Our starting design is an antibody Fv, modelled with both its heavy and light chains resting against the regulatory protein SoxS from Rhodobacterales.

The target sequence: MHLLKPLIFAASVSVLAAGTDHAVAEPQLIMVDQPGCIYCERWEAEIGPAYPKTAEGQFAPLLRADLREGPPDGVSYARRVTFTPTFILIEDGTELARLDGYPGEDFFWPLLTRLLTENTDFASQKPAETVQN

The starting design: VH: EVQLQESGPSLVKPSQTLSLTCSVTGDFIMFSEWSWIRKFPGNKLEYMGYIDGAGDTSYHPSLKSRISITRDTSKNQYYLQLNSVTTEDTATYYCARDIGDYWGQGTSVTVSS VL: DIVLTQSPATLSVTPGDSVSLSCRASQSVKKYLHWYQQKSHESPRLLIKYRKFRGSGIPSRFSGSGSGTDFTLSINSVETEDFGMYFCQQTVDDSRTFGGGTKLEIK

The two are predicted to dock like this:
């Protein structure tokens, strides 16, 4: 009778396009992956569960993209992606920077933080060092 | 902080191979794109090529027949080789990360007999 | 190769003036256009990437605009440290061509 397609509309709303071309697009992190990618599986195990709970993950929410399918609608990559995982920082549909591969858990976080601080206003939200509130 | 430094000979004879090294500190070269750019007398900049995190290269079409960009991730260095040089290859050579968010200081190379 | 034509070749101004530098491409480079500053005896410095995004640490008096074939670098209230060469670059194809440059000099 009703409600046989509940999540599809909720998923579109989470894109938060708010339906306007003047909306301020938040930064996003795209993880380009593919089936059988061993380093993608390591990222999912070591980082994935924590990512949305961190300041970095809340500032730049993750979007997964398939290597073979190309960029998501409305997104441009600065150069083609040749391997996985590749992490691409997007703002306003434009690639600002990328991290070529997964460096392991110990180095992923500092390299991601640098990517964000060099390319966005995330530096004003420095969550790990001397936060004084 | 990311720092890049070029090193190599300042004088090379015509027909020889120019070999340059870029030493990188404060970053790991295997996770970014790394470029070579040169500046000729008269303030002309020429992009030469890059090596990416996978080790794949892309070269300026006019240089493809005589350029090679390689890397050694254990030394955190990447390299330029330019074969069969002429006096027209006299320039200041720069290494740079990605599209130039960090640059080396440049090294002046003269090709002369 | 995609040709980038910068104009004017030389721009003489007084500190405090606002200026615009032009870069025109022989074919569309979409948004893949970047601006660099190079002062005498220094390495190039990324000012603007992808037509409008300032590089790290670049003052807000620098801004970029345009798309396709016509691009502008604007400097609002030129300061004495801004004098030098300005280059545009496209990265849409493998030649990644630079423009010929505009010299910004003191009047």
């Amino acid at each position: 009778m009703h409600l046989l397609k509940p999540l599809i509309f909720a998923a579109s709303v989470s894109v938060l396009a708010a339906g306007t071309d003047h909306a301020v697009a938040e930064p996003q992190l795209i993880m380009v992956d593919q089936p059988g990618c061993i380093y993608c599986e390591r990222w999912e195990a070591e980082i994935g569960p924590a990512y949305p709970k961190t300041a970095e993950g809340q500032f730049a929410p993750l979007l997964r993209a398939d290597l073979r399918e190309g960029p998501p609608d409305g997104v441009s990559y600065a150069r083609r992606v040749t391997f996985t995982p590749t992490f691409i920082l997007i703002e306003d549909g434009t690639e600002l920077a990328r991290l070529d591969g997964y460096p392991g858990e110990d180095f992923f976080w500092p390299l991601l933080t640098r990517l964000l601080t060099e390319n966005t206003d995330f530096a004003s939200q420095k969550p790990a060092e001397t936060v004084q509130n | 902080e990311v720092q890049l430094q070029e090193s190599g000979p300042s004088l090379v004879k015509p027909s020889q191979t120019l070999s340059l090294t870029c030493s990188v500190t404060g970053d790991f070269i295997m996770f970014s794109e790394w470029s070579w750019i040169r500046k000729f007398p008269g303030n002309k900049l020429e992009y030469m090529g890059y090596i990416d995190g996978a080790g794949d290269t892309s070269y300026h079409p006019s240089l493809k027949s005589r350029i090679s960009i390689t890397r050694d991730t254990s030394k955190n260095q990447y390299y330029l080789q330019l074969n069969s040089v002429t006096t027209e290859d006299t320039a200041t050579y720069y290494c740079a990360r990605d599209i130039g968010d960090y640059w080396g200081q440049g090294t002046s190379v003269t090709v002369s007999s | 190769d995609i040709v980038l034509t910068q104009s004017p070749a030389t721009l003489s101004v007084t500190p405090g003036d606002s200026v615009s530098l032009s870069c025109r491409a022989s074919q569309s480079v979409k948004k893949y256009l970047h601006w660099y500053q190079q002062k005498s005896h220094e390495s190039p410095r990324l000012l603007i990437k992808y037509r409008k995004f300032r590089g790290s640490g670049i003052p807000s008096r620098f801004s970029g605009s345009g798309s396709g074939t016509d691009f502008t670098l604007s400097i609002n209230s030129v300061e004495t440290e801004d004098f030098g060469m300005y280059f545009c670059q496209q990265t849409v194809d493998d030649s990644r061509t630079f423009g010929g440059g505009t010299k910004l000099e003191i009047k």

All the structures and outcomes here are model predictions, and none is an experimental result. Numbering is sequential along each chain. Antibody residues are marked heavy or light, and unmarked residues belong to the target.

Heavy CDR-H1 lies across a strand and a helix of the target. Heavy F31 covers the stretch from L99 to P103, heavy F28 meets F107, and heavy D27 pairs with R114. Heavy E33 and heavy R97 form salt bridges to R79 and E118, while light Y50 and light F53 rest on T94 and L96. Each new design is compared with the best so far, the incumbent.

We begin with light Y50→F, in CDR-L2, where the tyrosine lies against A78, T94 and L96. The substitution is expected to reduce affinity sharply, and the model can no longer place the antibody reliably. Only a hydroxyl has gone, so it may matter to the local fit, but no hydrogen bond from it to the target explains the loss.

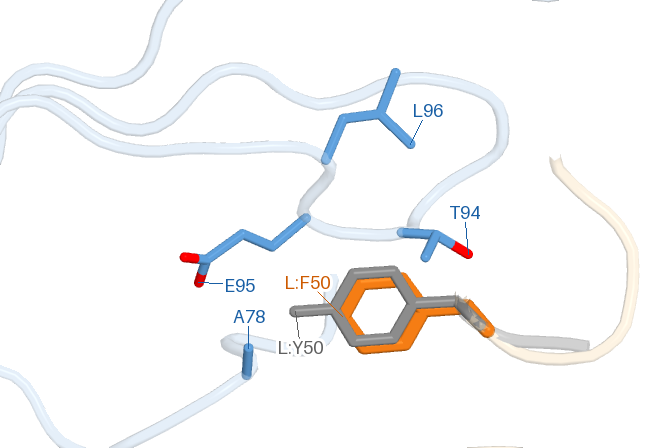
Light Y50→F is overlaid on the earlier pose near A78, T94, E95 and L96, with the old side chain gray, the new one orange and target residues blue. In every panel, a dashed line is a polar contact in that particular model; the text goes by what most predictions agree on, which may be fewer bonds.

Next is heavy A54→G, in CDR-H2, whose methyl group sits against F83. This is computed to be favorable, and the design becomes the incumbent. Glycine only grazes F83. Perhaps the methyl crowds the ring, or the loop settles more easily with glycine's backbone freedom.

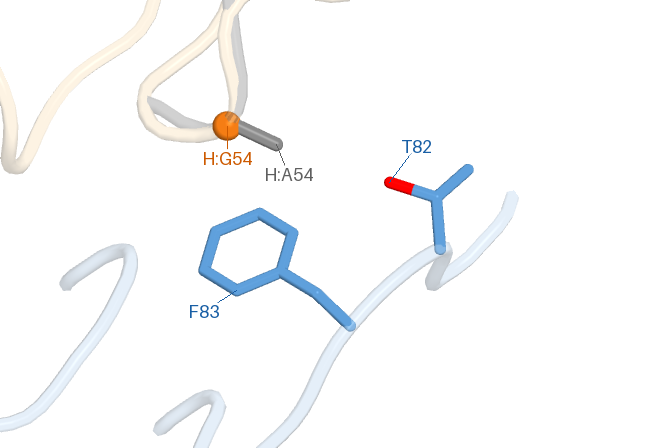
Heavy A54→G is shown with T82 and F83.

Now take heavy F31→L + heavy D52→E + light R51→K. The phenylalanine covers L99 through P103, the aspartate pairs with R79 while close to D100, and the arginine has no lasting target contact. Predicted affinity is essentially unchanged, so the incumbent stays. Leucine keeps the backbone hydrogen bond to D100 and the contact with G101 and P103. Glutamate keeps the salt bridge and hydrogen-bonds to T82, and lysine stays clear of the target. Similar chemistry seems to do similar work.

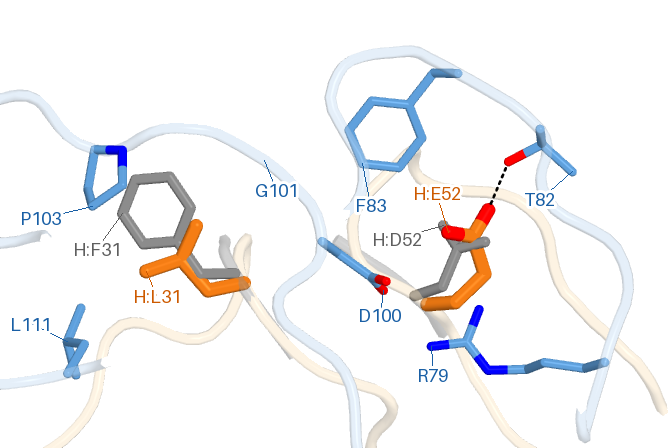
Heavy F31→L and heavy D52→E are shown with R79, T82, D100, G101 and P103.

Heavy D27→Y + heavy F31→T + heavy D101→Q alters the partner of R114, the ring over L99 through P103, and an aspartate near the like-charged E118. The combination is expected to hurt badly. Tyrosine lies against L111 and R114 without a salt bridge. Threonine keeps the backbone bond and touches P103 and L111, but gives up L99 and G101. Those losses may outweigh any relief from the neutral glutamine beside E118.

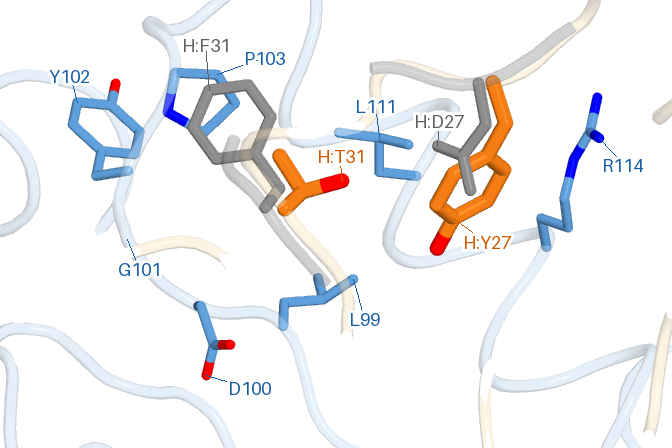
Heavy F31→T and heavy D27→Y are shown with L99, D100, G101, P103, L111 and R114.

In CDR-H3 we try heavy D101→G + heavy Y102→N. Both original residues face E118, the aspartate as a like charge and the tyrosine as a hydrogen-bond donor lying against it. The pair is computed to be unfavorable. Neither replacement holds on to the target, so a likely repulsion disappears along with a useful bond, and glycine may also loosen the loop.

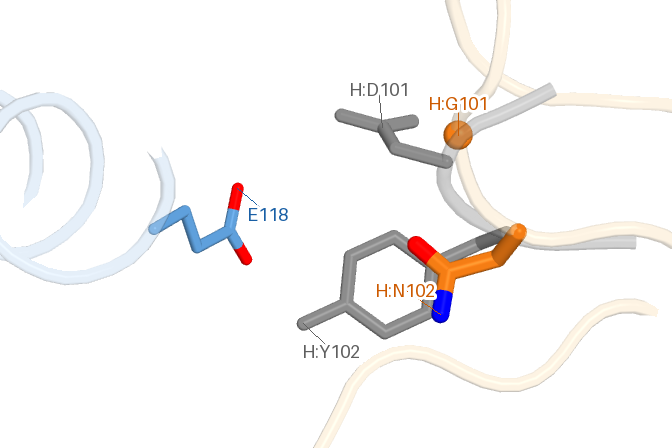
Heavy Y102→N and heavy D101→G are shown with E118.

Consider light F53→Y + light S56→N + light R96→N. In the incumbent, the ring rests on E91, T94 and L96, the serine touches E118, and the arginine brushes R79. This is expected neither to help nor to hurt. Tyrosine keeps the ring's contacts and adds a hydrogen bond to the E91 backbone, light N56 still meets E118, and light N96 is out of contact. R79 trades heavy D52 for heavy D98 as a salt-bridge partner. The changes appear to balance, and none is kept.

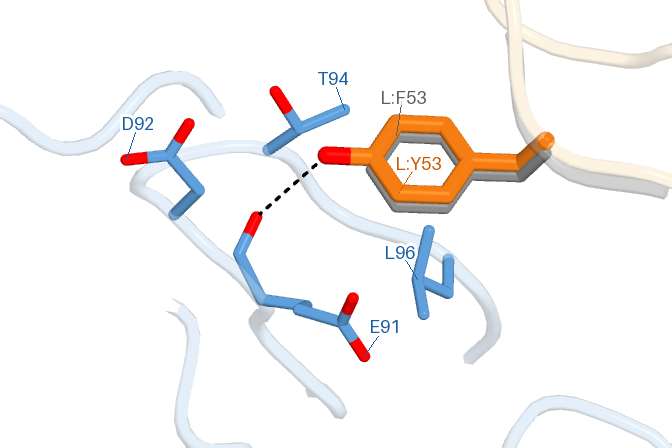
Light F53→Y is shown with E91, D92, T94 and L96.

Heavy G53→S + heavy Y102→R + light F53→I involves three separate sites: a backbone hydrogen bond to D100, the tyrosine on E118, and the ring over T94 and L96. The design is expected to reduce affinity greatly, and its binding mode is too uncertain to read. Serine could crowd the backbone contact, or the missing rings could be responsible. We cannot separate them.

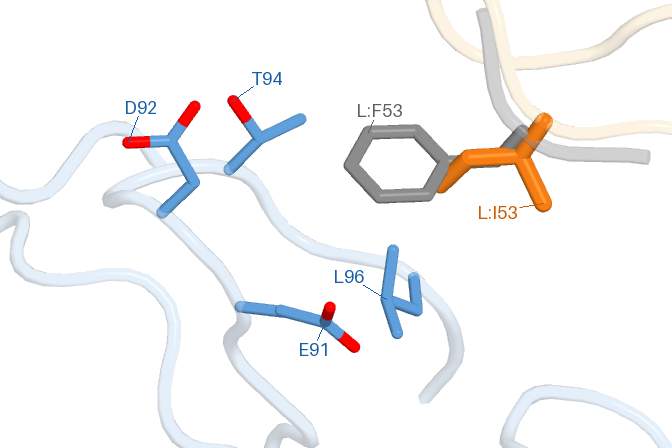
Light F53→I is shown with E91, D92, T94 and L96.

Heavy S32→G changes a CDR-H1 residue that only skims D100. It is computed to be strongly unfavorable, with no dependable placement of the antibody. So faint a contact hardly explains that. Glycine may make the loop too flexible to present its neighbors, heavy F31 and heavy E33.

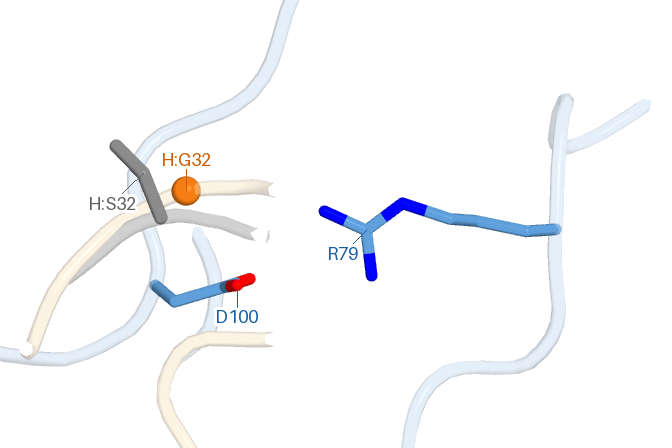
Heavy S32→G is shown with R79 and D100.

With heavy F31→W + heavy S32→Q + heavy Y102→F, we change the ring over L99 through P103, that same serine, and the hydrogen-bond donor to E118. Together they are expected to hurt. Tryptophan keeps the backbone bond and reaches L111, but glutamine only brushes R98, D100 and R114, and phenylalanine scarcely meets E118. Heavy G26 also loses its hydrogen bond to R114. The added bulk may shift CDR-H1, and the missing hydroxyl may add to the cost.

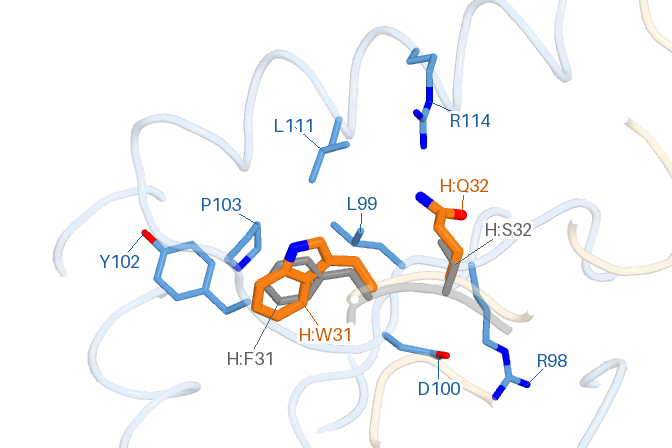
Heavy F31→W and heavy S32→Q are shown with R98, L99, D100, P103, L111 and R114.

Then comes heavy I29→V + heavy S32→R. The isoleucine has no persistent target contact, and the serine has just its faint touch on D100. The pair is expected to enhance affinity, and it becomes the incumbent. Arginine lies against L99, which heavy F31 relinquishes, while valine remains out of contact. Heavy F28 now reaches L111, and heavy Y50 meets R79. Arginine's long hydrocarbon stem plausibly suits L99, though valine could contribute by reshaping the loop.

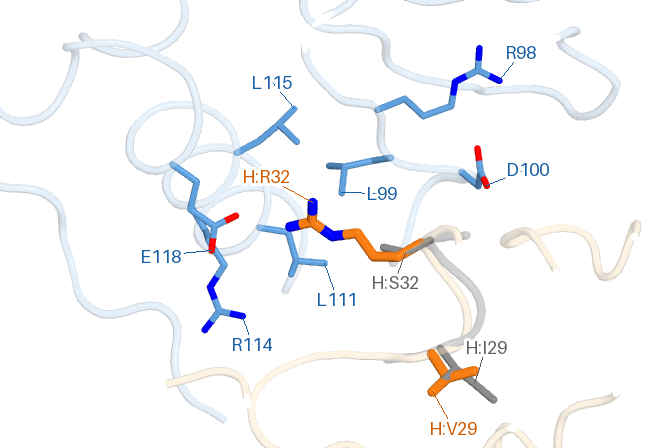
Heavy S32→R and heavy I29→V are shown with R98, L99, D100, L111, R114, L115 and E118.

Heavy M30→A + heavy I99→V + light R51→A shortens three side chains. The methionine grazes D100, the arginine grazes D92, and the isoleucine has no stable contact. This is expected to help, and we carry all three forward. Heavy A30 still grazes D100, and the other two stay off the target. Elsewhere, heavy D56 exchanges a hydrogen bond to T82 for a salt bridge with R80. The direct contacts explain little, so the benefit may lie in how the loops settle.

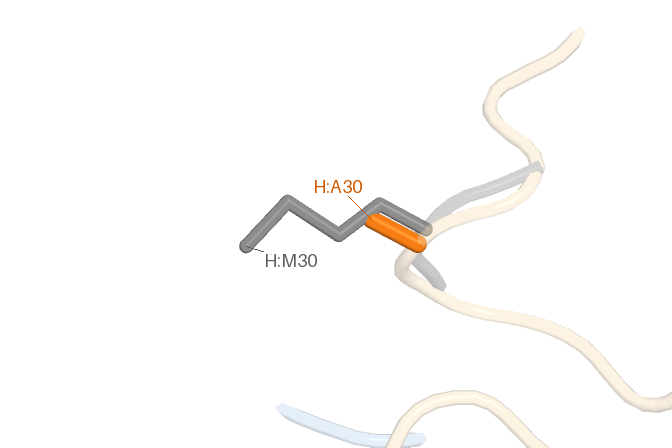
Heavy M30→A is shown, with no target residue near enough to draw.

Now consider heavy F28→N + heavy R32→I + light F53→Y. Heavy F28 covers F107 and L111, and light F53 rests on E91, T94 and L96. In this incumbent, heavy R32 both lies on L99 and pairs with E118. The design is computed to be highly unfavorable, and the model cannot settle on a complex. Since light Y53 was tolerated earlier in other company, suspicion falls on the heavy chain, which loses a hydrophobic ring and a positive charge.

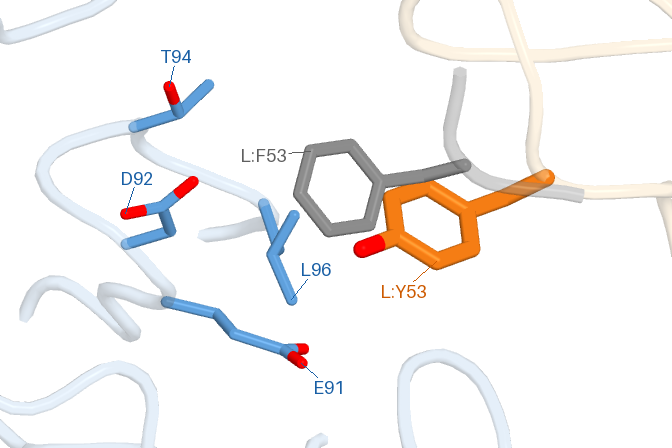
Light F53→Y is shown with E91, D92, T94 and L96.

Heavy D56→E lengthens the CDR-H2 acid that pairs with R80 and leans on T82. We expect no appreciable change in affinity, and the aspartate stays. Glutamate loses the salt bridge and just brushes T82, while heavy Y50 loses contact with R79. The R80 bridge therefore seems to contribute little, perhaps because water competes for it.

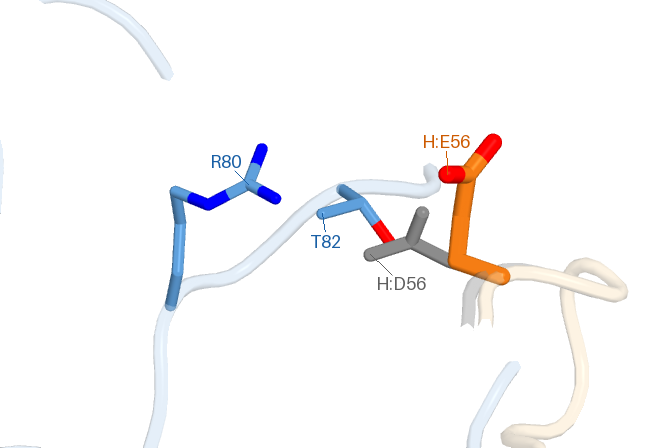
Heavy D56→E is shown with R80 and T82.

In light Y32→G + light K52→R, the tyrosine starts out hydrogen-bonded to the Y77 backbone and resting on A78, and the lysine pairs with D92. The result is computed to be about neutral, leaving the incumbent in place. Arginine preserves the salt bridge, glycine makes no lasting contact, and light K31 loses its hydrogen bonds to G93 and T94. These CDR-L1 contacts look dispensable, unless the arginine is compensating.

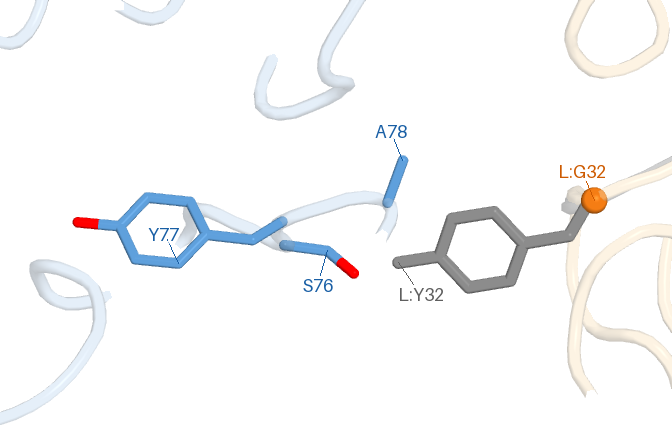
Light Y32→G is shown with S76, Y77 and A78.

Heavy G53→F + heavy D56→N + light F53→H replaces the glycine bonded to D100, the acid paired with R80, and the ring on T94 and L96. A large reduction in affinity is expected, and no trustworthy pose emerges. With the R80 bridge apparently expendable, the likelier causes are bulk at a close backbone contact or a more polar ring against L96.

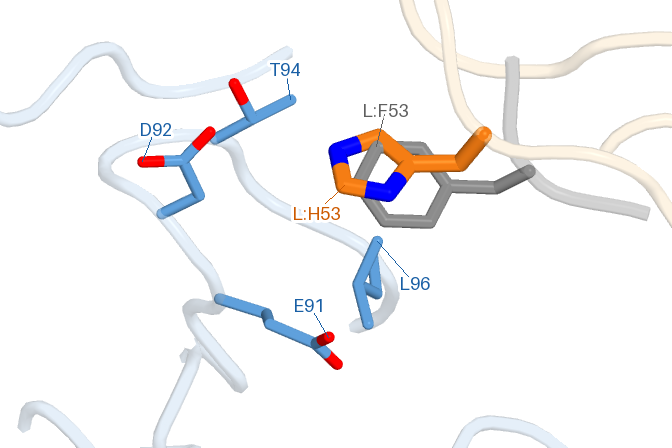
Light F53→H is shown with E91, D92, T94 and L96.

Take heavy G54→A + heavy D101→Y + light Y32→H. The glycine skims F83 and D100, the aspartate sits near E118, and the tyrosine holds Y77 and A78. This is expected to hurt severely. Alanine presses on F83 again, heavy Y101 finds no stable partner, and histidine only grazes S76 through A78. Restoring the methyl reverses an earlier predicted gain and probably contributes, though the other substitutions may share the cost.

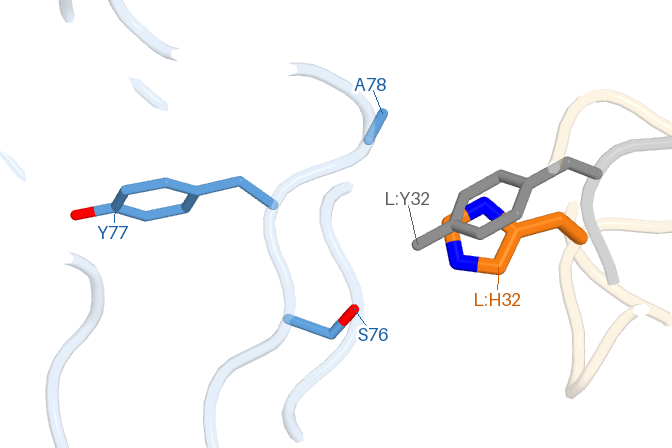
Light Y32→H is shown with S76, Y77 and A78.

Heavy G53→T + light S56→K + light R96→P changes the glycine at D100, the serine against E118, and the arginine brushing R79. It is computed to be very unfavorable, leaving the antibody's position uncertain. Every design that replaces heavy G53 fares this way, which suggests little room for a side chain, although other substitutions are always present. Here proline could also distort CDR-L3.

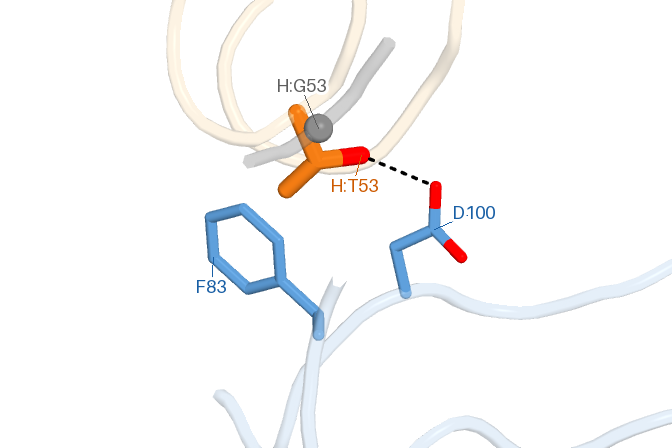
Heavy G53→T is shown with F83 and D100.

The best design overall carries heavy I29→V + heavy M30→A + heavy S32→R + heavy A54→G + heavy I99→V + light R51→A. It is expected to enhance affinity greatly over the start, and its interface is modelled with confidence.

The final design: VH: EVQLQESGPSLVKPSQTLSLTCSVTGDFVAFREWSWIRKFPGNKLEYMGYIDGGGDTSYHPSLKSRISITRDTSKNQYYLQLNSVTTEDTATYYCARDVGDYWGQGTSVTVSS VL: DIVLTQSPATLSVTPGDSVSLSCRASQSVKKYLHWYQQKSHESPRLLIKYAKFRGSGIPSRFSGSGSGTDFTLSINSVETEDFGMYFCQQTVDDSRTFGGGTKLEIK

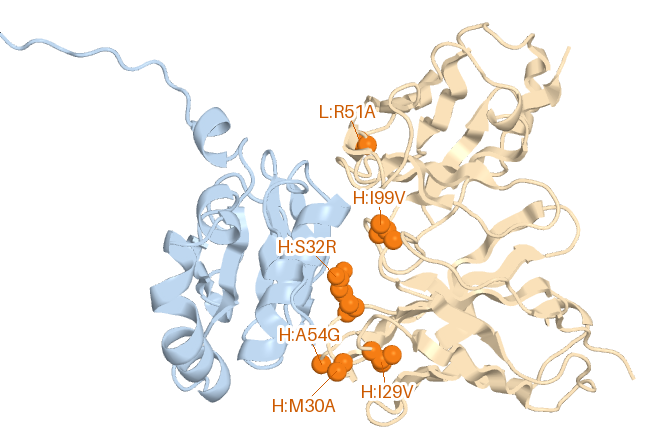
The whole final complex is shown with the target pale blue, the binder pale orange, and side chains that differ from the start as orange spheres.

So what does this target want? The predictions favor hydrophobic cover from CDR-H1, with heavy F28 on F107 and L111 and phenylalanine, or possibly leucine, at heavy 31 over G101 and P103. At heavy 32 they favor arginine, which reaches both L99 and E118. In CDR-H2 they favor glycine at heavy 54 beside F83, and probably at heavy 53, where the backbone meets D100. On the light chain they favor tyrosine at 50 and phenylalanine or tyrosine at 53, over T94 and L96.

Around that core, the favored designs keep acids at heavy 27 for R114 and heavy 33 for R79. They also keep heavy R97 and heavy Y102 on E118, and a positive charge at light 52 for D92, though none of these is tested alone. Heavy 56 and light 32 look more forgiving, and shorter side chains are accepted at heavy 29, heavy 30, heavy 99 and light 51.

The predictions argue most directly against removing the hydroxyl of light Y50 or putting glycine at heavy 32. Less directly, they warn against adding bulk at heavy 53 and 54, or trading the CDR-H1 rings for small polar residues. They also give no support to replacing heavy D101 just because it sits near a like charge, since every design that does so is expected to bind more weakly.